User: What surface of ORF066 does this nanobody cover? These are the starting sequences.

Target: MTPEQTNALTLIYYYLRQEAADDYETYEHATIKKDGNVEMIEISREQHLEEAMKWAVQEIEKQFKLVPEPNKPTIERN

Nanobody: QVQLQESGGGLVQAGGSLRLSCAASGRTIRLYNMGWFRQAPGKEREFVATVLAIGGSIVYADFVKGRFTLSRDNAKNMVYLQMNSLKPEDTAVYYCGAARFVDTATGKHYLVYWGQGTQVTVSS

Advisor: It covers a helical face, including target L11, Y15, E19 and W55, and neighbouring strands running from Y27 to M40. The binder's CDR1 and CDR2 meet the helices, its framework meets the strands, and CDR3 spans both. Numbering is sequential along each chain, not by an antibody scheme. All structures and outcomes here are model predictions, and experiments might disagree. Each trial mutates the binder and is compared with the template, the best design so far.

User: What do F101L and L111E do in CDR3?

Advisor: The design ranks worse, so the starting sequence remains the template. Leucine at 101 keeps target Y15, A52 and W55 but loses H48. Binder E111 gains a hydrogen bond to H48, yet sits near the target's acidic E19 and D22. Charge repulsion, the lost ring or both could be responsible.

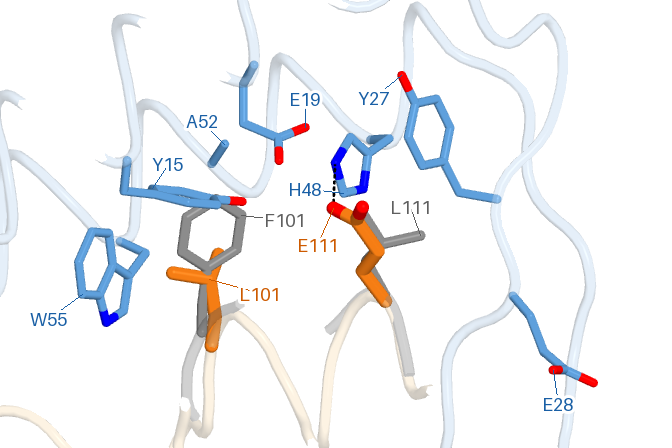
L111E and F101L near target Y15, E19, H48 and W55, with old side chains gray, new ones orange and target residues blue. Throughout, dashed lines are the polar contacts of just the one model drawn; only those that persist from model to model count as bonds in the text.

User: And H109W with L111G?

Advisor: Computed binding goes up, and this becomes the template. Tryptophan keeps histidine's contacts with target A30 and I32, perhaps covering more nonpolar surface. Glycine gives up packing against target Y27 but retains the backbone hydrogen bond to E28. Elsewhere, binder R27 gains a salt bridge to target D22. Neither mutation can be credited alone.

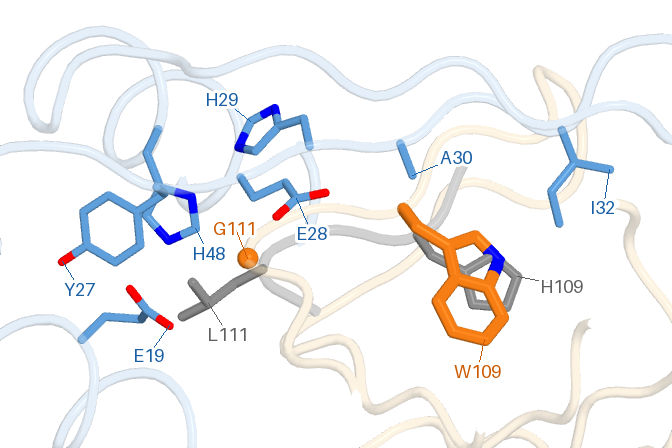
H109W and L111G beside target Y27, E28, A30 and I32.

User: What about F101Y and V102T?

Advisor: That pair ranks worse. Binder Y101 hydrogen-bonds to target E19 but loses H48 and E51, while position 102 only grazes W55 before and after. In CDR2, I54 slips away from target A8, W55 and E59, which may outweigh the new bond.

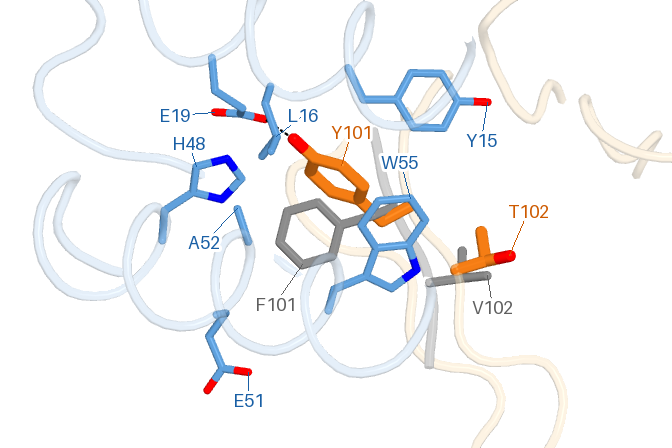
F101Y and V102T with target Y15, E19, H48, E51 and W55.

User: How do L31A in CDR1 and R100M in CDR3 fare?

Advisor: By the model, binding is less likely. Alanine trades leucine's packing on target Y14 for contact with Y15. Methionine cannot make arginine's salt bridges to target E19 and D22, so that acidic patch loses a partner, a plausible cost.

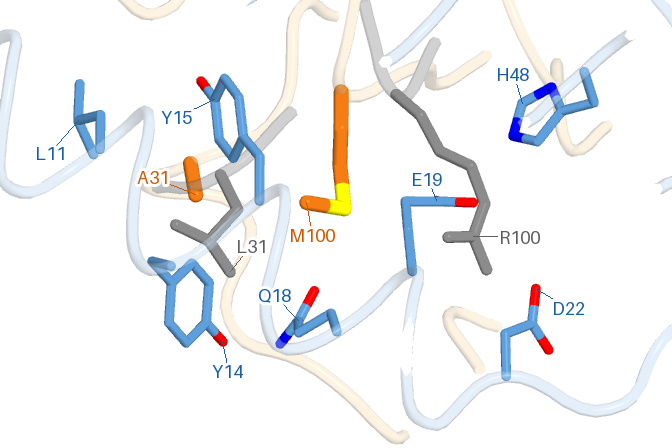
R100M and L31A near target Y14, Y15, E19 and D22.

User: Suppose I54L is combined with Y110F in CDR3?

Advisor: The ranking is about the same, and the template stays. Leucine holds target A8, L11 and E59 but drops I12 and W55. Phenylalanine rests against target H29 and E51 as tyrosine does, suggesting that the hydroxyl adds little here.

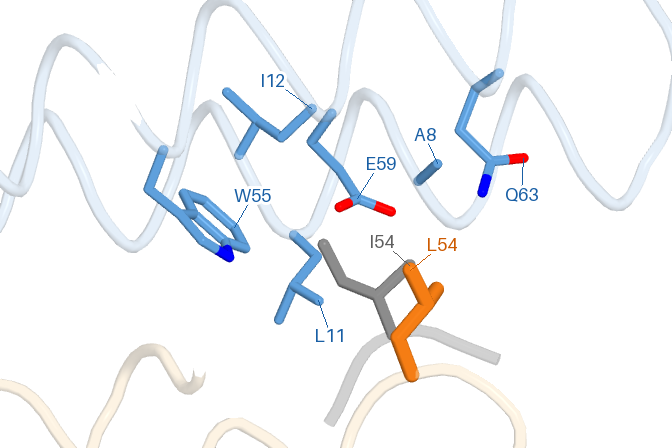
I54L among target A8, L11, I12, W55 and E59.

User: What happens with R30S in CDR1 and G111P?

Advisor: Computed binding holds roughly level, so neither is kept. Binder R30 only brushes target L11 and Y14, and serine makes no lasting contact. Proline, which has no backbone NH, gives up the hydrogen bond to target E28 and instead packs against Y27 and H48, possibly an even trade.

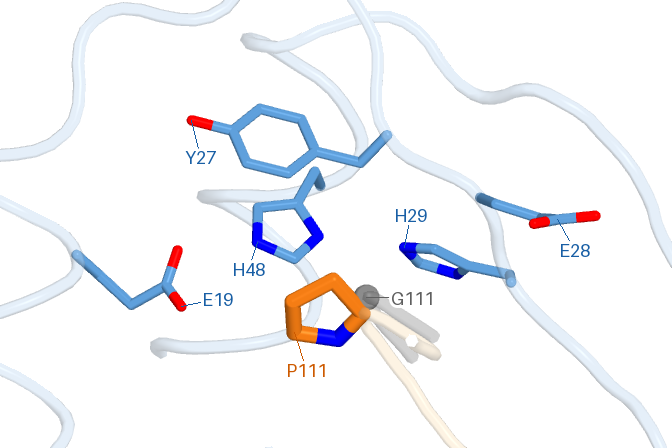
G111P beside target Y27, E28 and H48.

User: And I54F with Y110G?

Advisor: Again the ranking hardly moves, and the template stands. Binder F54 lies against target N7, T10 and L11, leaving isoleucine's site between A8 and W55. Glycine at 110 loses the ring's packing on target H29 and E51, though binder F101 picks up H29. That rearrangement may compensate.

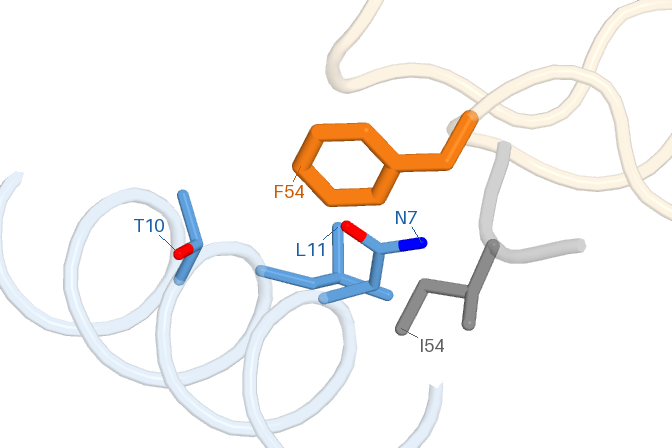
I54F with target N7, T10 and L11, the old binder overlaid on the new pose.

User: What if Y110F and G111P go in together?

Advisor: This ranks better and becomes the template. Binder F110 adds target A52 to H29 and E51, while P111 exchanges the E28 backbone bond for packing against Y27 and H48. Binder K108 also gains a salt bridge to target E51. Each mutation made no clear difference with its earlier partner, so they may cooperate, with proline perhaps stiffening the loop.

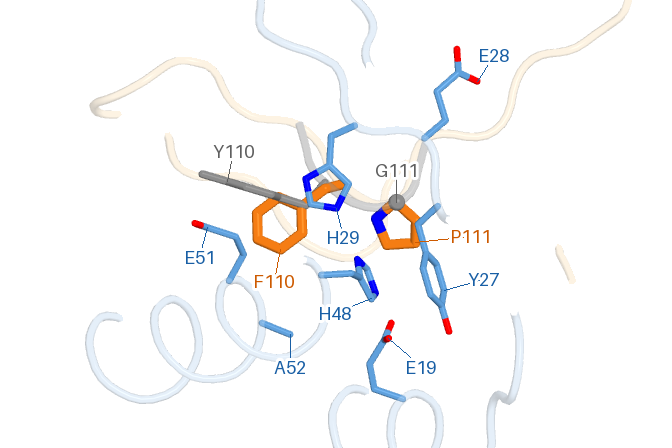
Y110F and G111P against target Y27, H29, H48, E51 and A52.

User: How about R27Y in CDR1 with F110L?

Advisor: Computed binding goes down. Binder R27 only skims target Q18, and tyrosine there has no stable contact. Leucine at 110 keeps target H29 and E51 but loses A52. That lost packing may matter in this template, as may removing a positive charge near an acidic surface.

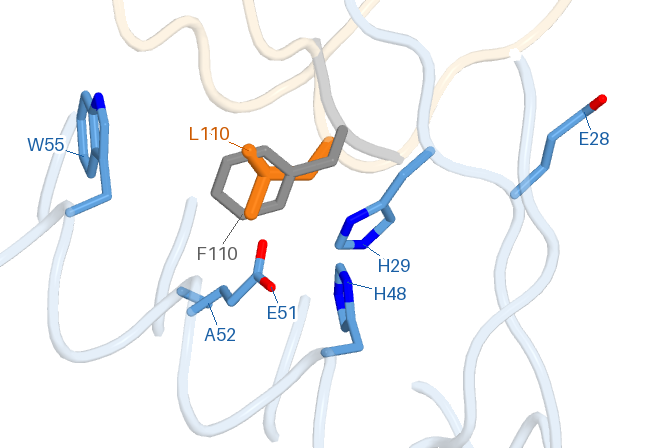
F110L near target H29, E51 and A52.

User: What comes of L31W with V112W in CDR3?

Advisor: The design is less likely to bind, by the model. Binder W31 keeps leucine's contacts and adds target T10. W112 retains the backbone bond to target E28 but swaps H29 for M40, and the framework's E44 loses its salt bridge to target K33. The added bulk may shift the binder along the strands.

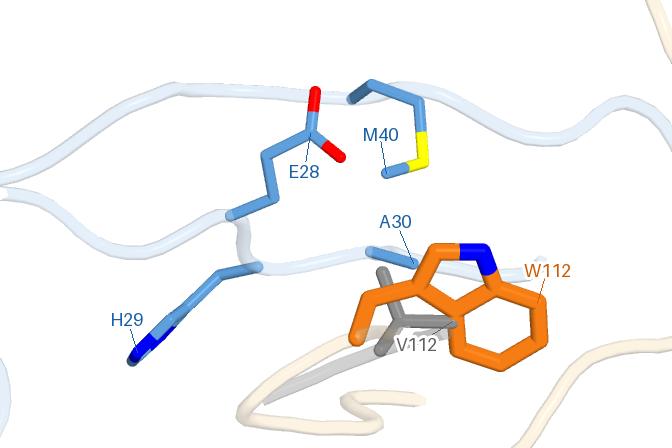
V112W beside target E28, H29, A30 and M40.

User: And Y32I in CDR1 with P111E?

Advisor: It ranks worse. Binder position 32 barely reaches target Y15 either way. E111 keeps the packing on target Y27 and H48 and hydrogen-bonds to E28 and H48, but again brings negative charge close to E19 and D22. Binder R100 also loses its salt bridge to D22. Both trials with E111 point to repulsion.

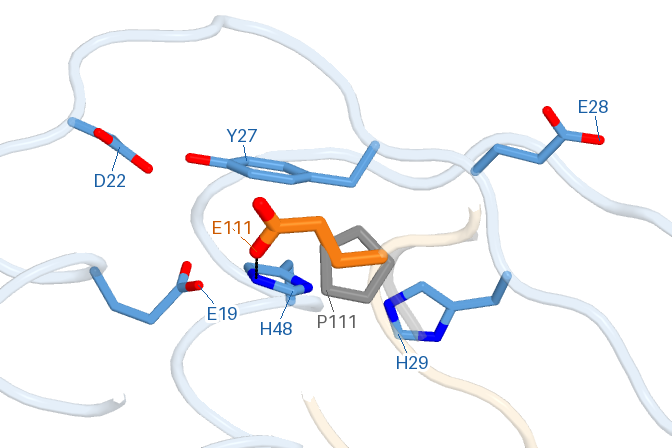
P111E near target E19, D22, Y27, E28 and H48.

User: What is the effect of G107Y and V112H, both in CDR3?

Advisor: Computed binding falls sharply. Binder Y107 keeps glycine's backbone bond to target I32 and adds packing there. H112, however, loses valine's backbone bond to target E28 and its snug fit along E28, H29 and A30. Disrupted strand pairing is a likely cause, though replacing a flexible glycine could also strain the loop.

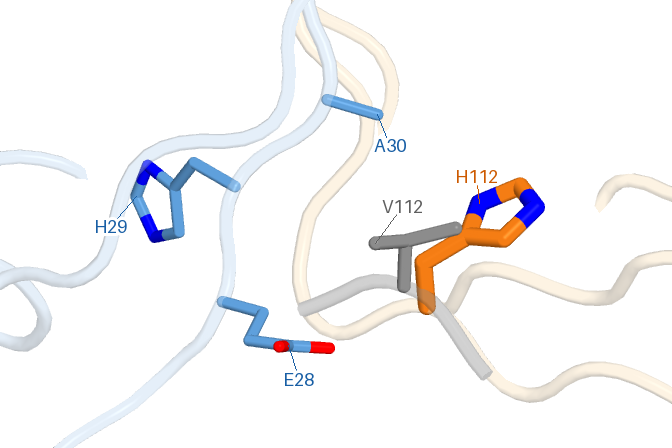
V112H beside target E28, H29 and A30.

User: What about A53G in CDR2 with P111L?

Advisor: This ranks far worse. Glycine loses alanine's slight contact with target L11 and Y15. Leucine at 111 leaves target Y27 and H48, and neighbouring V112 stops packing against E28 and H29. Leucine does reach Y27 in the starting design, so the trouble may lie in this altered loop or in a more flexible CDR2.

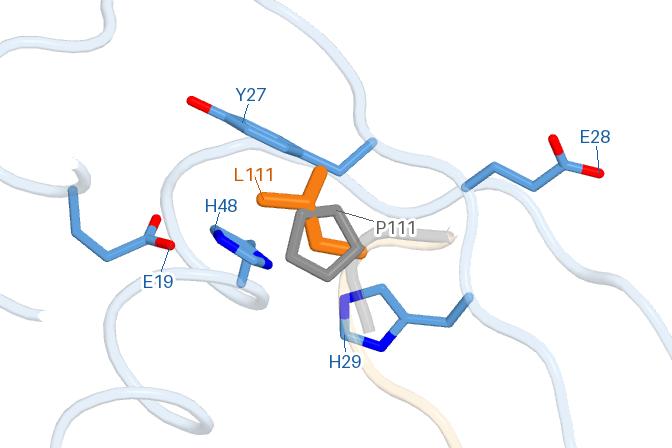
P111L with target Y27, E28, H29 and H48.

User: How does Y32K do alongside V112W?

Advisor: The model makes it less likely to bind. Lysine, like tyrosine, hardly touches target Y15. Binder W112 again trades target H29 for M40, and the salt bridge from binder E44 to target K33 again disappears. The same changes with a different partner cast suspicion on the tryptophan.

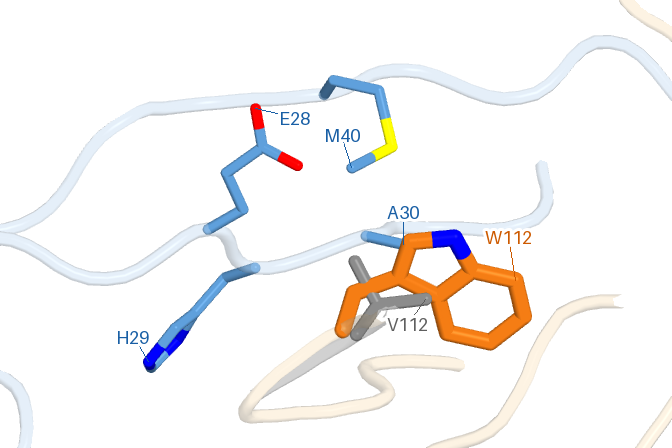
V112W against target E28, H29, A30 and M40.

User: And T28N in CDR1 with F101Y?

Advisor: Computed binding goes up, making this the template. Binder position 28 has no consistent target contact before or after. Y101 keeps phenylalanine's packing on target Y15, E19, A52 and W55 and adds a hydrogen bond to E19. Unlike the earlier F101Y trial, it sacrifices no packing of its own, which may explain the different result. An indirect effect of N28 remains possible.

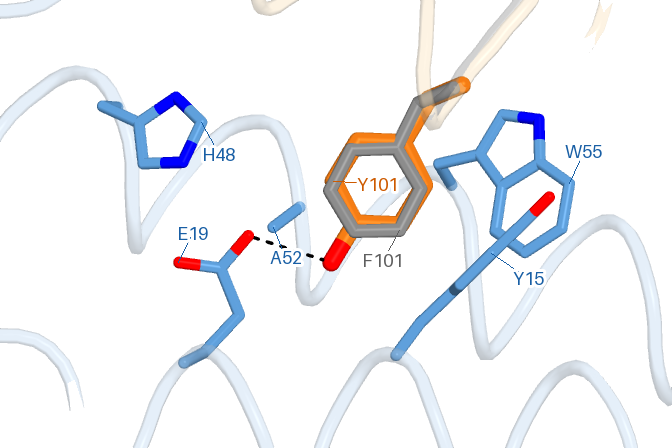
F101Y among target Y15, E19, A52 and W55.

User: What do N33S in CDR1 and V102T change?

Advisor: The ranking is essentially unchanged, and the template stays. Serine loses a marginal contact with target Y15. Position 102 hydrogen-bonds to target W55 through its backbone, which threonine does just as valine does.

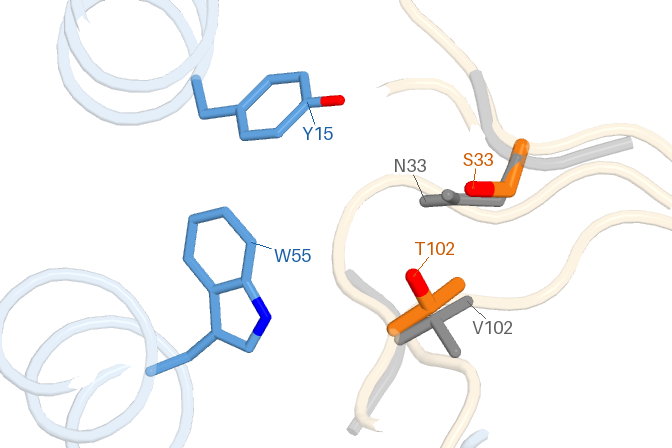
V102T and N33S near target Y15 and W55.

User: Suppose CDR3 takes D103F and V112F?

Advisor: By the model, it is far less likely to bind. Binder F103 packs against target I32, whereas aspartate only grazes W55 and Q58. F112 keeps its backbone bond to target E28 but loses the packing there. Binder R100 also loses its backbone bond to target Y15 and its packing on Q18, and I54 leaves W55. Either ring might be displacing the loops.

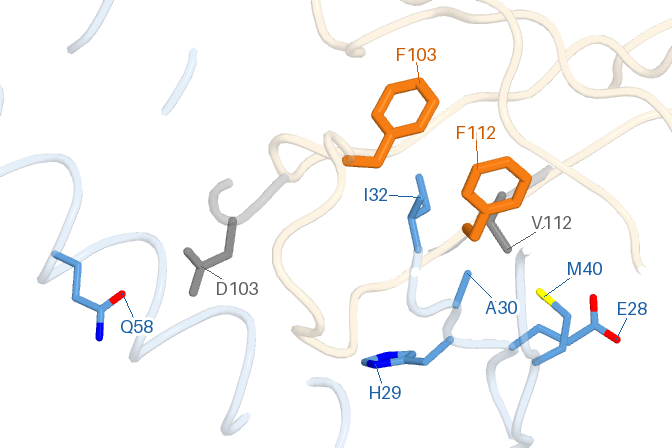
V112F and D103F with target E28, A30, I32 and Q58.

User: How about Y101R with V102Q?

Advisor: The pair ranks worse. Arginine touches the same target residues as tyrosine and turns the E19 hydrogen bond into a salt bridge, while Q102 keeps the backbone bond to W55. The contacts don't explain the drop, though a flat ring may suit the space by target Y15 and W55 better than a flexible, charged chain.

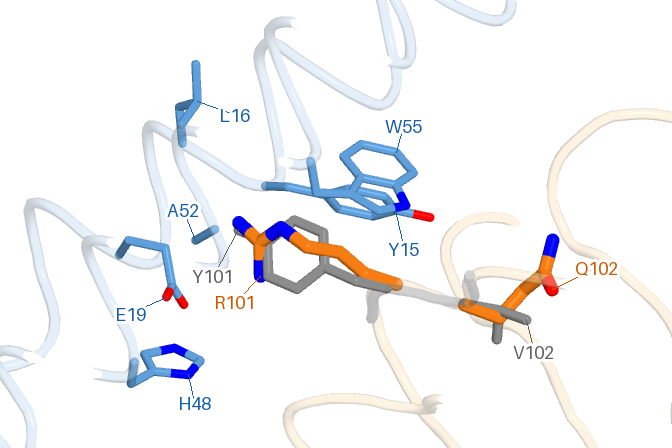
Y101R and V102Q near target Y15, E19, A52 and W55.

User: And Y101F with F110Y?

Advisor: Computed binding goes down. Binder F101 keeps its packing but loses the hydrogen bond to target E19. Y110 gains a bond to the backbone of target E51 but loses A52. This suggests the hydroxyl is better placed at 101, although the two effects cannot be separated.

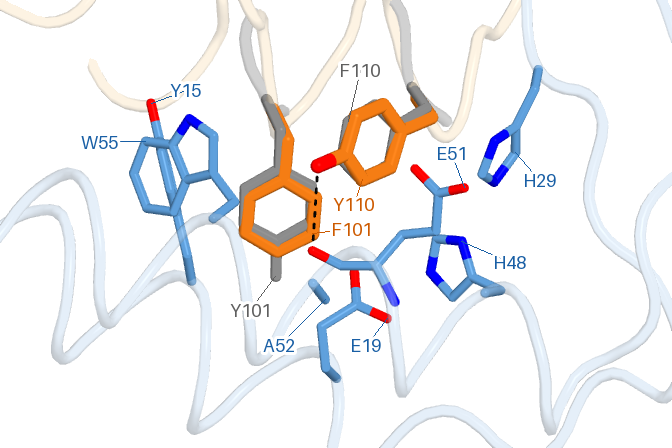
Y101F and F110Y with target Y15, E19, H29, E51 and A52.

User: Which design is best overall?

Advisor: It is the template carrying T28N, F101Y, H109W, Y110F and L111P, the last by way of glycine. It ranks far better than the start, and its interface is predicted with confidence.

Sequence: QVQLQESGGGLVQAGGSLRLSCAASGRNIRLYNMGWFRQAPGKEREFVATVLAIGGSIVYADFVKGRFTLSRDNAKNMVYLQMNSLKPEDTAVYYCGAARYVDTATGKWFPVYWGQGTQVTVSS

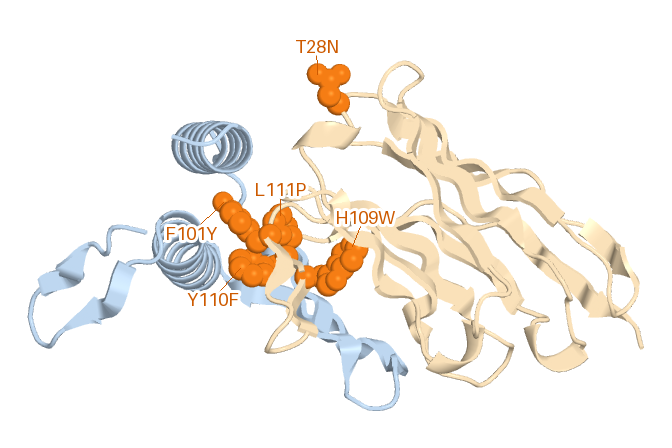
The whole final complex, with the target pale blue, the binder pale orange and side chains that differ from the start as orange spheres.

User: So what does this target want from a binder?

Advisor: On the helical face, the predictions favor arginine at binder 100, facing target E19 and D22, and an aromatic ring at 101 between Y15 and W55. In the final loop that ring is preferably tyrosine, which bonds to E19. Binder L31 and I54 supply nonpolar contact around target L11, with position 54 appearing tolerant of other hydrophobic residues.

Along the strands, they favor backbone pairing from binder G107, W109 and V112 to target I32, A30 and E28. Between these, F110 packs against target H29, E51 and A52, and compact P111 against Y27 and H48. Framework residues F37, E44, R45, F47 and W114 cover the target from I32 to M40, but their side chains go untested.

The predictions argue against negative charge at binder 111, removing the positive charge at 100, and replacing the small valine at 112 with a bulky ring. Since every trial pairs two mutations, these preferences are inferences, firmest where a pattern repeats, as at 111 and 112.